Mutating a nanobody against polygalacturonase

The target was a polygalacturonase from Solanoideae, with this sequence: MEIKWAVGKAFKEACQSTSPSTIVIPKGTFQMNQMKLEGPCKGPIELQIQATLKAPSDPNQIKTGEWLTVNKLDFFTMSGGGILDGQGKAAWECRESKKCTKLPNNLSFNSLTNSIIKDITTLDNKSFHVNVNQCKNLTFLQFNVSAPASPHLKIKLRECYRL

The starting nanobody, numbered sequentially along its chain, was: QVQLVESGGGLVQSGDSLRLSCTASGRSVIYALMGWYRQAPGKRRELVADILYGGSATYADSVKGRFTISRDNTKDTVYLQMNSLKPEDTAVYYCNALVFEGLREYWGKGTQVTVSS

Here is the predicted structure of the unmutated complex.
């Protein structure tokens, strides 16, 4: 069960609202193909992920960039207790054989302001878990990072400072 | 400037219930993460529960199923309903607000909760 289109449609509609919007991905296990949430938006948005979301196992199905990218949002929240499962096993094996040289991260947050990421678990990343660029007042609360299976991977988490 | 005022603490017996309230004053905190932390003697302050302006809440494992956080955005007030209290819940309970704009953090002065056996 793949949900990229449904999430993308909900985000497009929420992004046009001047009132606060909440997008709920309910409990369950779903595949989500590569996704970008692009601002600017007219009002605050909460993406509430209650589900386990699974990236494509085949790293070649993520063309360029990261599995989930969030760009140019203000007053954005990602929350919900959910799990972002990068399904990294095949990618780690491919990297070990030197057949895959560019692997996606699970999450990228770019040019966010006044935003909170909370109560989210990211696991089994293909490369790093999270990339953060050019953010101001972005914080992570109860944010869990796990990469259980390969001793060759490094896990990095970065946080933008308040300016 | 935001001030947070807690109320509802007290001395109760094991198994009893209490309801804490925290009211913000000075400016509206509607776009804030509001929450309750607690600190027992000799221990570090720990998160009990928090709640976003849209109602999404998080609980510490030790209170899940017993405590419920809620908020009334029209009154700038957050509540903590504490059921099935245990002696281990004895602590000073602090209200916290993390305001999205600038990620400014505010704390109340705390209210004592004491649960006797």
């Amino acid at each position: 069960m793949e949900i990229k289109w449904a999430v993308g449609k909900a985000f497009k509609e929420a992004c046009q609202s001047t009132s606060p919007s909440t997008i709920v991905i309910p409990k369950g296990t779903f595949q989500m193909n590569q996704m970008k949430l692009e601002g600017p938006c007219k009002g605050p948005i909460e993406l509430q992920i209650q589900a386990t979301l699974k990236a494509p196992s085949d790293p070649n199905q993520i063309k360029t960039g990261e599995w989930l990218t969030v760009n140019k949002l203000d007053f954005f929240t990602m929350s919900g207790g959910g799990i972002l499962d990068g399904q990294g096993k095949a990618a780690w094996e491919c990297r070990e054989s030197k057949k895959c040289t560019k692997l996606p991260n699970n999450l990228s947050f770019n040019s966010l302001t006044n935003s909170i990421i909370k109560d989210i678990t990211t696991l089994d990343n293909k490369s790093f878990h999270v990339n953060v660029n050019q953010c101001k007042n972005l914080t992570f609360l109860q944010f869990n990072v796990s990469a259980p299976a390969s001793p060759h991977l490094k896990i990095k988490l970065r946080e933008c400072y308040r300016l | 400037q935001v001030q947070l005022v807690e109320s509802g603490g007290g001395l109760v017996q094991s198994g009893d219930s209490l309801r804490l309230s925290c009211t913000a004053s000075g400016r509206s905190v509607i776009y804030a993460l509001m929450g309750w932390y607690r600190q027992a003697p000799g221990k570090r302050r720990e998160l009990v529960a928090d709640i976003l302006y849209g109602g999404s809440a998080t609980y510490a494992d030790s209170v899940k199923g017993r405590f419920t956080i809620s908020r009334d955005n029209t009154k700038d007030t957050v509540y903590l309903q504490m059921n099935s209290l245990k002696p281990e819940d004895t602590a000073v309970y602090y209200c916290n607000a993390l305001v999205f704009e600038g990620l400014r953090e505010y704390w109340g002065k705390g209210t004592q909760v004491t649960v006797s056996s």

All structures and binding effects here are computed estimates that would need confirming by experiment.

The first mutant, L33A+F100Q, was expected to reduce affinity sharply. In CDR1, Leu33 had rested against the target's Lys118, a contact alanine lost. In CDR3, Phe100 had packed on the target's Phe75 and Ile116; glutamine kept Phe75 and hydrogen-bonded to Thr77 and the Asn114 backbone. The binder's Tyr31 also left the target, while its Gly54 gained backbone hydrogen bonds. The new polar contacts may not have repaid the lost hydrophobic packing, though neither mutation was isolated.

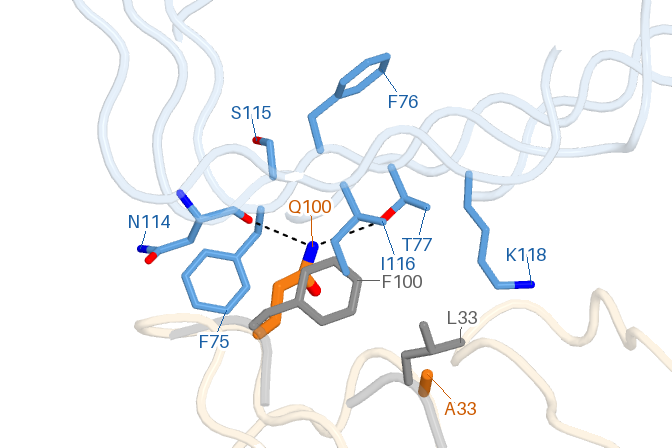
L33A+F100Q near the target's Phe75, Thr77, Ile116 and Lys118, with old side chains gray, new ones orange and target residues blue. The close-ups each come from a single predicted structure, whose polar contacts are dashed; the text goes by what most predictions agree on, which may be fewer bonds.

D50Y+T58R, in CDR2, was predicted to be highly damaging. Asp50 had formed a salt bridge with the target's Lys118, and Thr58 had hydrogen-bonded to Lys118 and Asp119. The mutant could not be placed reliably on the target. Removing a negative charge and adding a positive one beside a lysine plausibly worked against it.

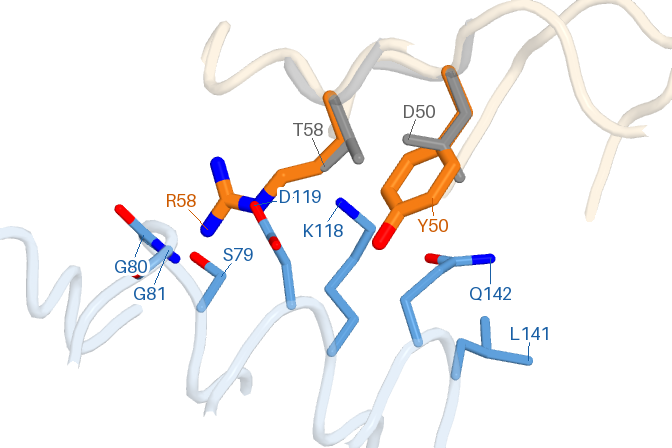
D50Y+T58R overlaid on the earlier pose, near the target's Lys118 and Asp119.

With E101P, a large drop in affinity was expected. Glu101 in CDR3 had only grazed the target's Phe75 and Asn114, and proline made no lasting contact. So small a loss hardly explained the result; proline may have forced an awkward shape on the loop.

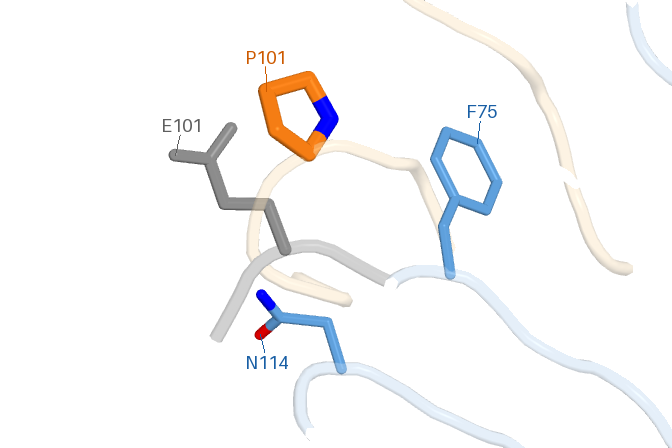
E101P beside the target's Phe75 and Asn114.

D50W+S56Y was predicted to do severe damage. It put large aromatic rings in place of the salt-bridging Asp50 and of Ser56, a CDR2 residue that had brushed the target's Glu46, Gln48, Ser79 and Gly80. No dependable binding pose emerged. Lost charge, crowding or both could have been responsible.

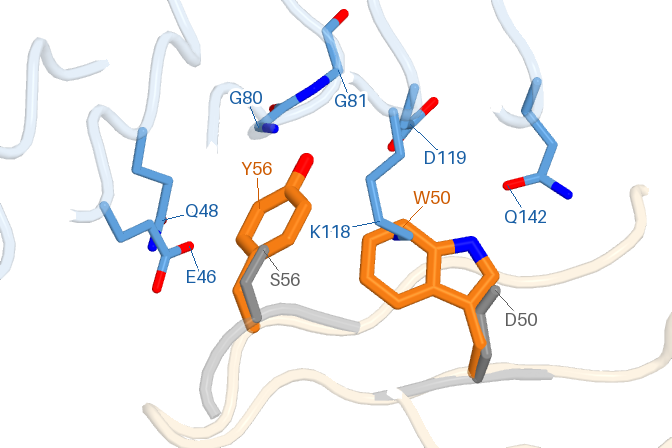
D50W+S56Y overlaid on the earlier pose, near the target's Glu46, Gln48 and Lys118.

S56N+E101Q was predicted to be tolerated, about level with the starting design. Asn56 skimmed the same target surface as serine, plus Asp119, while Gln101 settled against the target's Phe75. Position 101 apparently did not need its charge, which fitted the idea that proline had disturbed the backbone. With no gain, the pair was not kept.

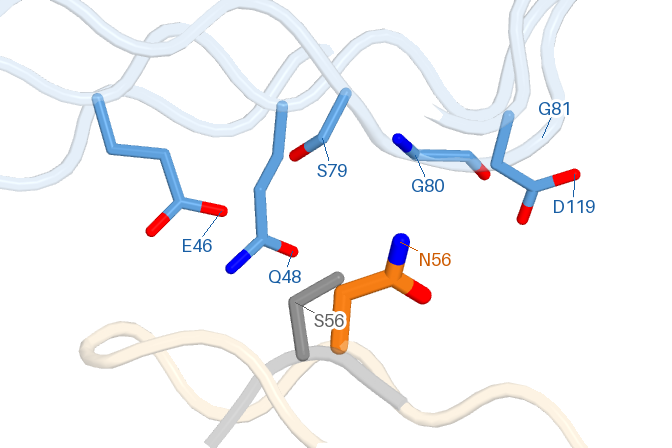
S56N, from S56N+E101Q, near the target's Glu46, Gln48, Ser79 and Asp119.

D50N alone was expected to reduce affinity greatly. Asparagine is almost the size of aspartate but neutral, so it could not form the salt bridge to the target's Lys118, and the modelled pose became uncertain. This was the cleanest evidence that position 50 needed its negative charge, whose loss could also account for the tyrosine and tryptophan mutants.

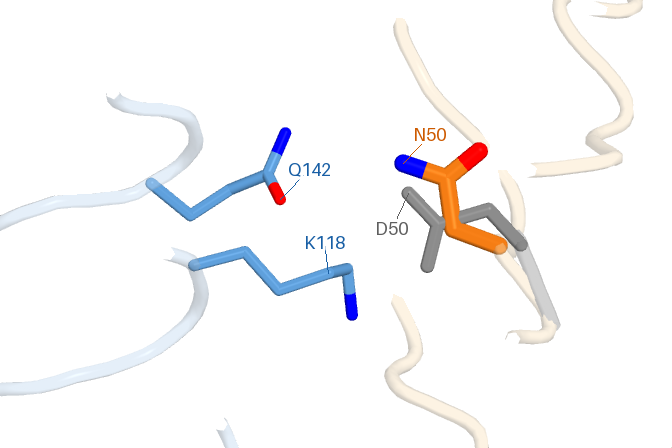
D50N overlaid on the earlier pose, beside the target's Lys118 and Gln142.

For G102L, the prediction was heavy damage. Gly102 in CDR3 had hydrogen-bonded through its backbone to the target's Asn114, and with leucine there was no convincing pose. Glycine fits tight spaces and allows backbone angles that other residues resist, and either property might have mattered here.

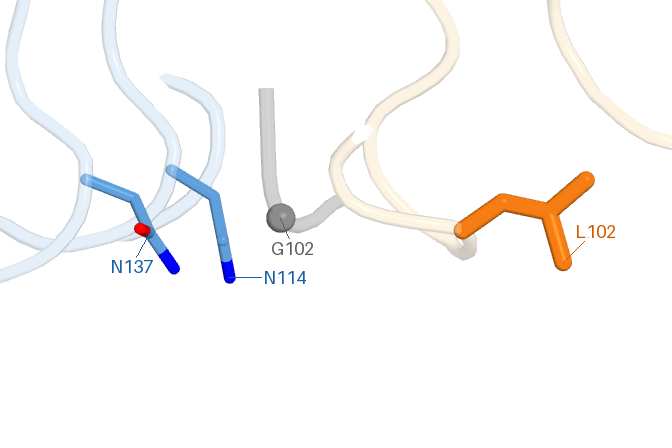
G102L overlaid on the earlier pose, near the target's Asn114 and Asn137.

A32P was expected to enhance affinity. Ala32 in CDR1 had made no consistent contact, whereas proline packed on the target's Ile116. Its compact, nonpolar ring suited that side chain and may also have steadied the loop. The binder's Ile30 now met the target's Pro20, Tyr31 withdrew, and Gly54 made backbone hydrogen bonds to the target's Glu46 and Gln48. The Tyr31 and Gly54 shifts had also appeared in poorer mutants, so the proline's own contact was the likelier explanation. This became the best design so far and the basis for further mutation.

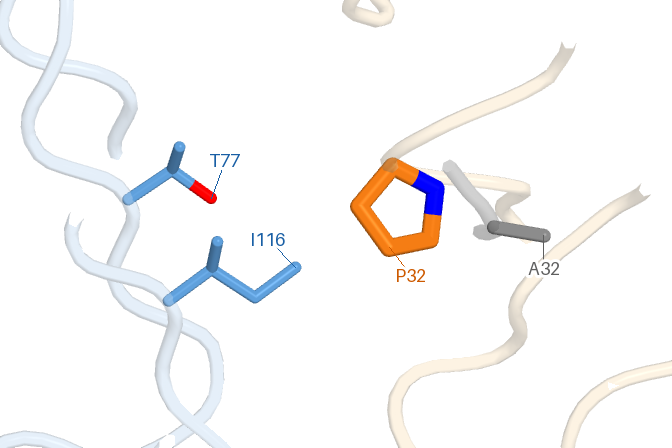
A32P beside the target's Thr77 and Ile116.

Against that design, P32R+L103F was predicted to be very damaging. Pro32, the new partner of the target's Ile116, gave way to a long, charged side chain. Leu103 in CDR3, which lay against the target's Asn114, Asn137 and Thr139, became a rigid aromatic. The mutant had no trustworthy pose, and the pair alone could not show which mutation was responsible.

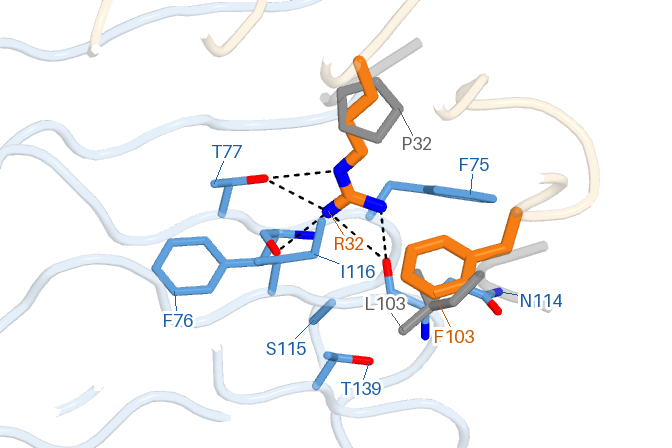
P32R+L103F near the target's Asn114, Ile116 and Thr139.

A steep fall in affinity was also expected from T58Q+L103M. Thr58 had been hydrogen-bonded to the target's Lys118, and Leu103 had packed around the target's Asn137. Glutamine remained polar and methionine hydrophobic, yet the complex could not be modelled with confidence. Both are longer and more flexible than the residues they replaced, so shape may have mattered at one or both sites.

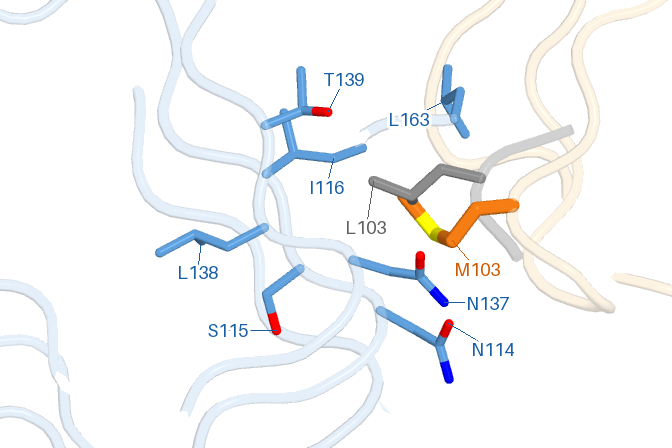
L103M, from T58Q+L103M, overlaid on the earlier pose near the target's Asn114, Asn137 and Thr139.

F100L was predicted to be strongly damaging. In the best design so far, Phe100 lay against the target's Pro44, Phe75 and Asn114; leucine left the binding pose unresolved. Together with the earlier glutamine mutant, this suggested that the site favored a broad aromatic ring, and that hydrophobicity alone was not enough.

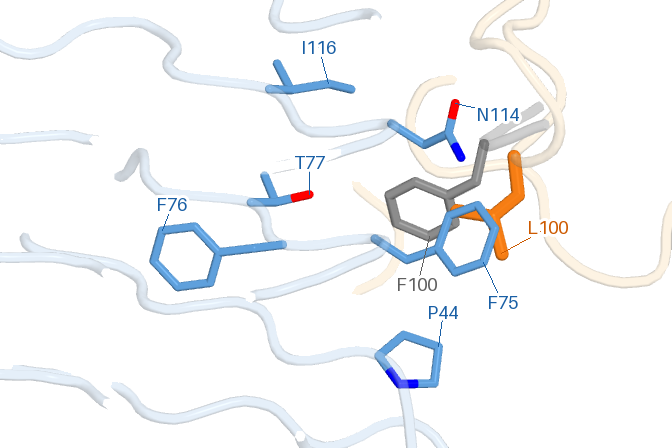
F100L near the target's Pro44, Phe75 and Asn114.

G55L+L98F was predicted to be tolerated, with little change either way. Gly55 in CDR2 had scarcely reached the target's Gln48, and leucine found no steady partner. In CDR3, Leu98 had packed on the target's Ile116, whereas phenylalanine packed on Leu141. The binder's Thr58 regained its hydrogen bond to the target's Asp119, but Asp50 came close to that same negative residue. Gains and losses seemed to cancel, and the pair was not carried forward.

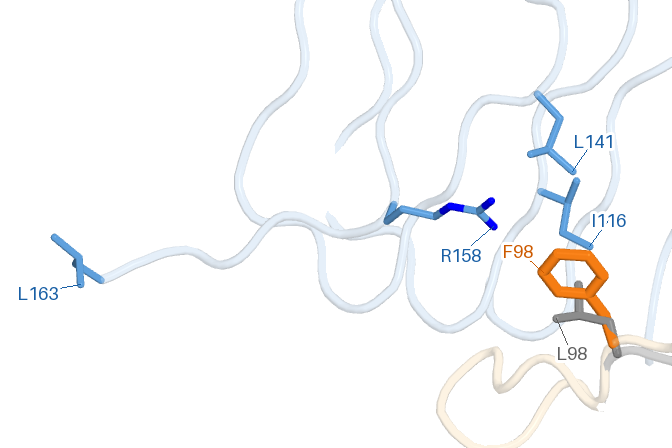
L98F, from G55L+L98F, near the target's Ile116 and Leu141.

P32N+G102N was expected to reduce affinity substantially. It put polar asparagines in place of the proline on the target's Ile116 and the glycine bonded to the target's Asn114. No reliable pose was found. Either mutation could have sufficed, since each replaced a residue with unusual backbone properties.

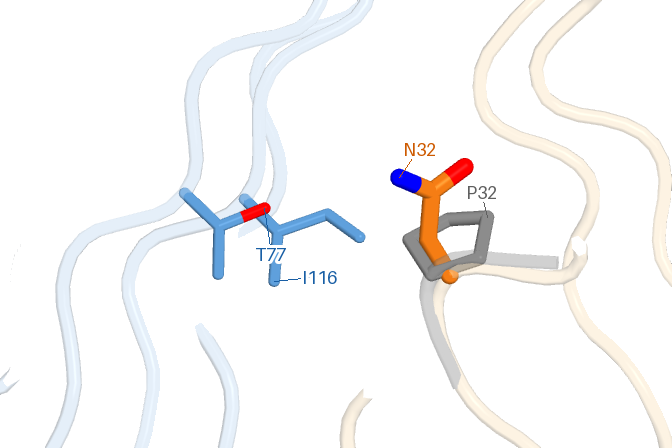
P32N, from P32N+G102N, overlaid on the earlier pose near the target's Thr77 and Ile116.

R104P drew a prediction of major damage. Neither arginine nor proline held a steady target contact at this CDR3 position. Nearby, however, the binder's Phe100 lost the target's Asn114 and Leu103 lost Thr139. Those losses also occurred in mutants that fared well enough, so the contacts did not settle the cause. Proline may again have distorted CDR3.

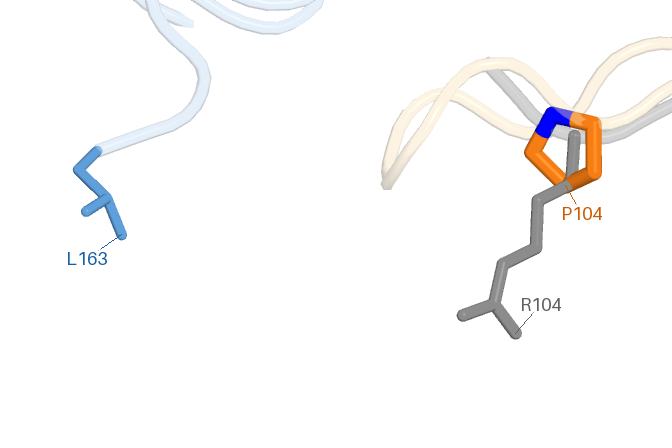
R104P with the target's Leu163.

G102I was expected to lower affinity drastically. With a branched side chain replacing the glycine that bonded to the target's Asn114, the nanobody could not be positioned with any certainty. Leucine, asparagine in a double mutant, and now isoleucine all pointed to a position that favored having no side chain.

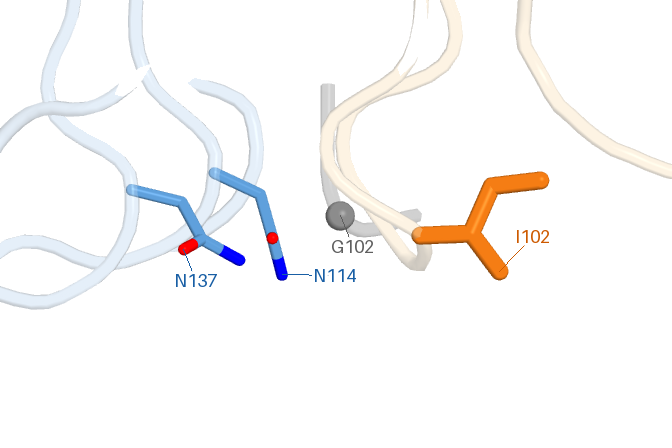
G102I near the target's Asn114 and Asn137.

On its own, L103F was predicted to be severely damaging. Leucine's fit against the target's Asn114, Asn137 and Thr139 gave way to an uncertain pose. This mutation was therefore enough to explain the P32R+L103F result, leaving the effect of arginine unknown. Alongside the methionine mutant, it suggested a preference for leucine's particular branched shape.

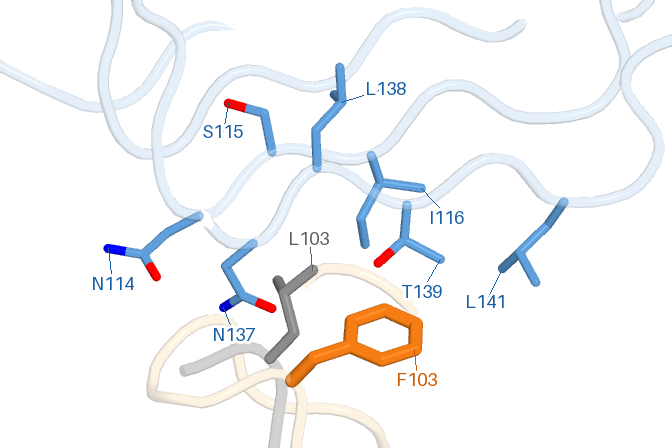
L103F near the target's Asn114, Asn137 and Thr139.

Y53N+G55H, both in CDR2, was expected to cause a large loss of affinity. Tyr53 had packed on the target's Pro20, while the smaller asparagine only brushed Pro20 and Glu46. His55, like glycine, made just a glancing contact with the target's Gln48. Aromatic rings pack well against proline, so losing tyrosine was the likelier cause, although it was not tested alone.

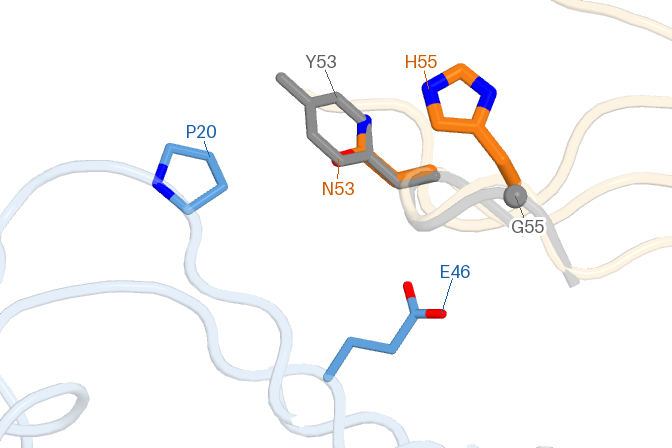
Y53N+G55H near the target's Pro20 and Glu46.

V99A+F100Y, in CDR3, was predicted to be advantageous. Position 99 had no stable target contact as either valine or alanine. Tyr100 kept the ring's packing on the target's Pro44 and Phe75, exchanged Asn114 for Phe76, and added a hydrogen bond to Thr77. The binder's Thr58 also recovered its bond to the target's Asp119, while Leu52 lost Lys118 and Leu103 lost Thr139. Tyrosine plausibly combined the aromatic surface that leucine lacked with the polar contact that glutamine had found, but Ala99 might have contributed too. Both mutations were kept.

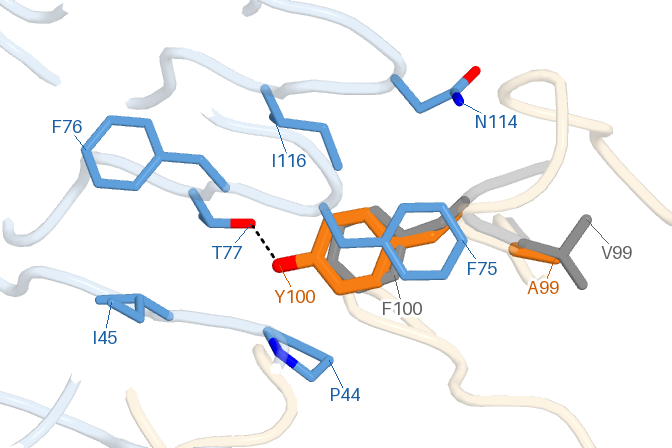
V99A+F100Y near the target's Pro44, Phe75, Phe76 and Thr77.

The best design overall thus carried A32P+V99A+F100Y. It had a confidently modelled interface and was expected to enhance affinity greatly over the starting nanobody. Its sequence was: QVQLVESGGGLVQSGDSLRLSCTASGRSVIYPLMGWYRQAPGKRRELVADILYGGSATYADSVKGRFTISRDNTKDTVYLQMNSLKPEDTAVYYCNALAYEGLREYWGKGTQVTVSS

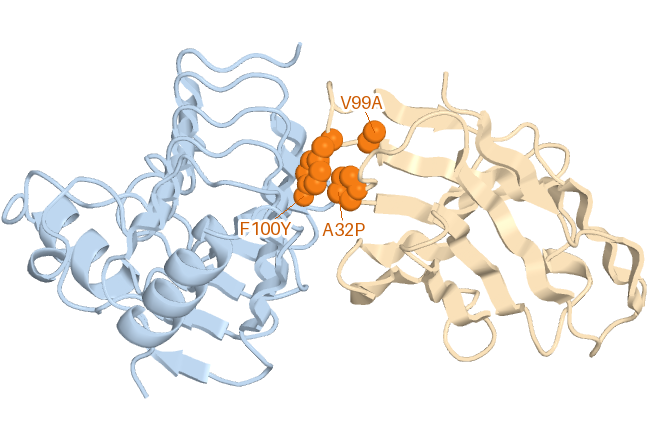
The final complex, with the target pale blue, the binder pale orange and the side chains that differ from the start shown as orange spheres.

Taken together, the predictions favored a binder that met the target's Lys118 with a negative charge at position 50, supported by packing from Leu33 and by hydrogen bonds from Thr58 to Lys118 and Asp119. They favored nonpolar cover for the target's Ile116, supplied by Pro32, Leu98 and Leu103. At position 100 they favored an aromatic ring against the target's Pro44 and Phe75, with the best design using a tyrosine that also bonded to Thr77. Around the target's Asn114 and Asn137, they preferred glycine at 102 and leucine at 103. The binder's Ile30 and Tyr53 covered the target's Pro20, while Leu52 and the Gly54 backbone met the target's Glu46.

The predictions argued against neutralizing Asp50, adding a side chain at 102, enlarging Leu103, or giving up the ring at 100 and probably at 53. Proline helped at 32, where it met a hydrophobic partner, but was disfavored at 101 and 104 in CDR3. Positions 55, 56, 98 and 101 accepted some substitutions in pairs, though with no predicted gain.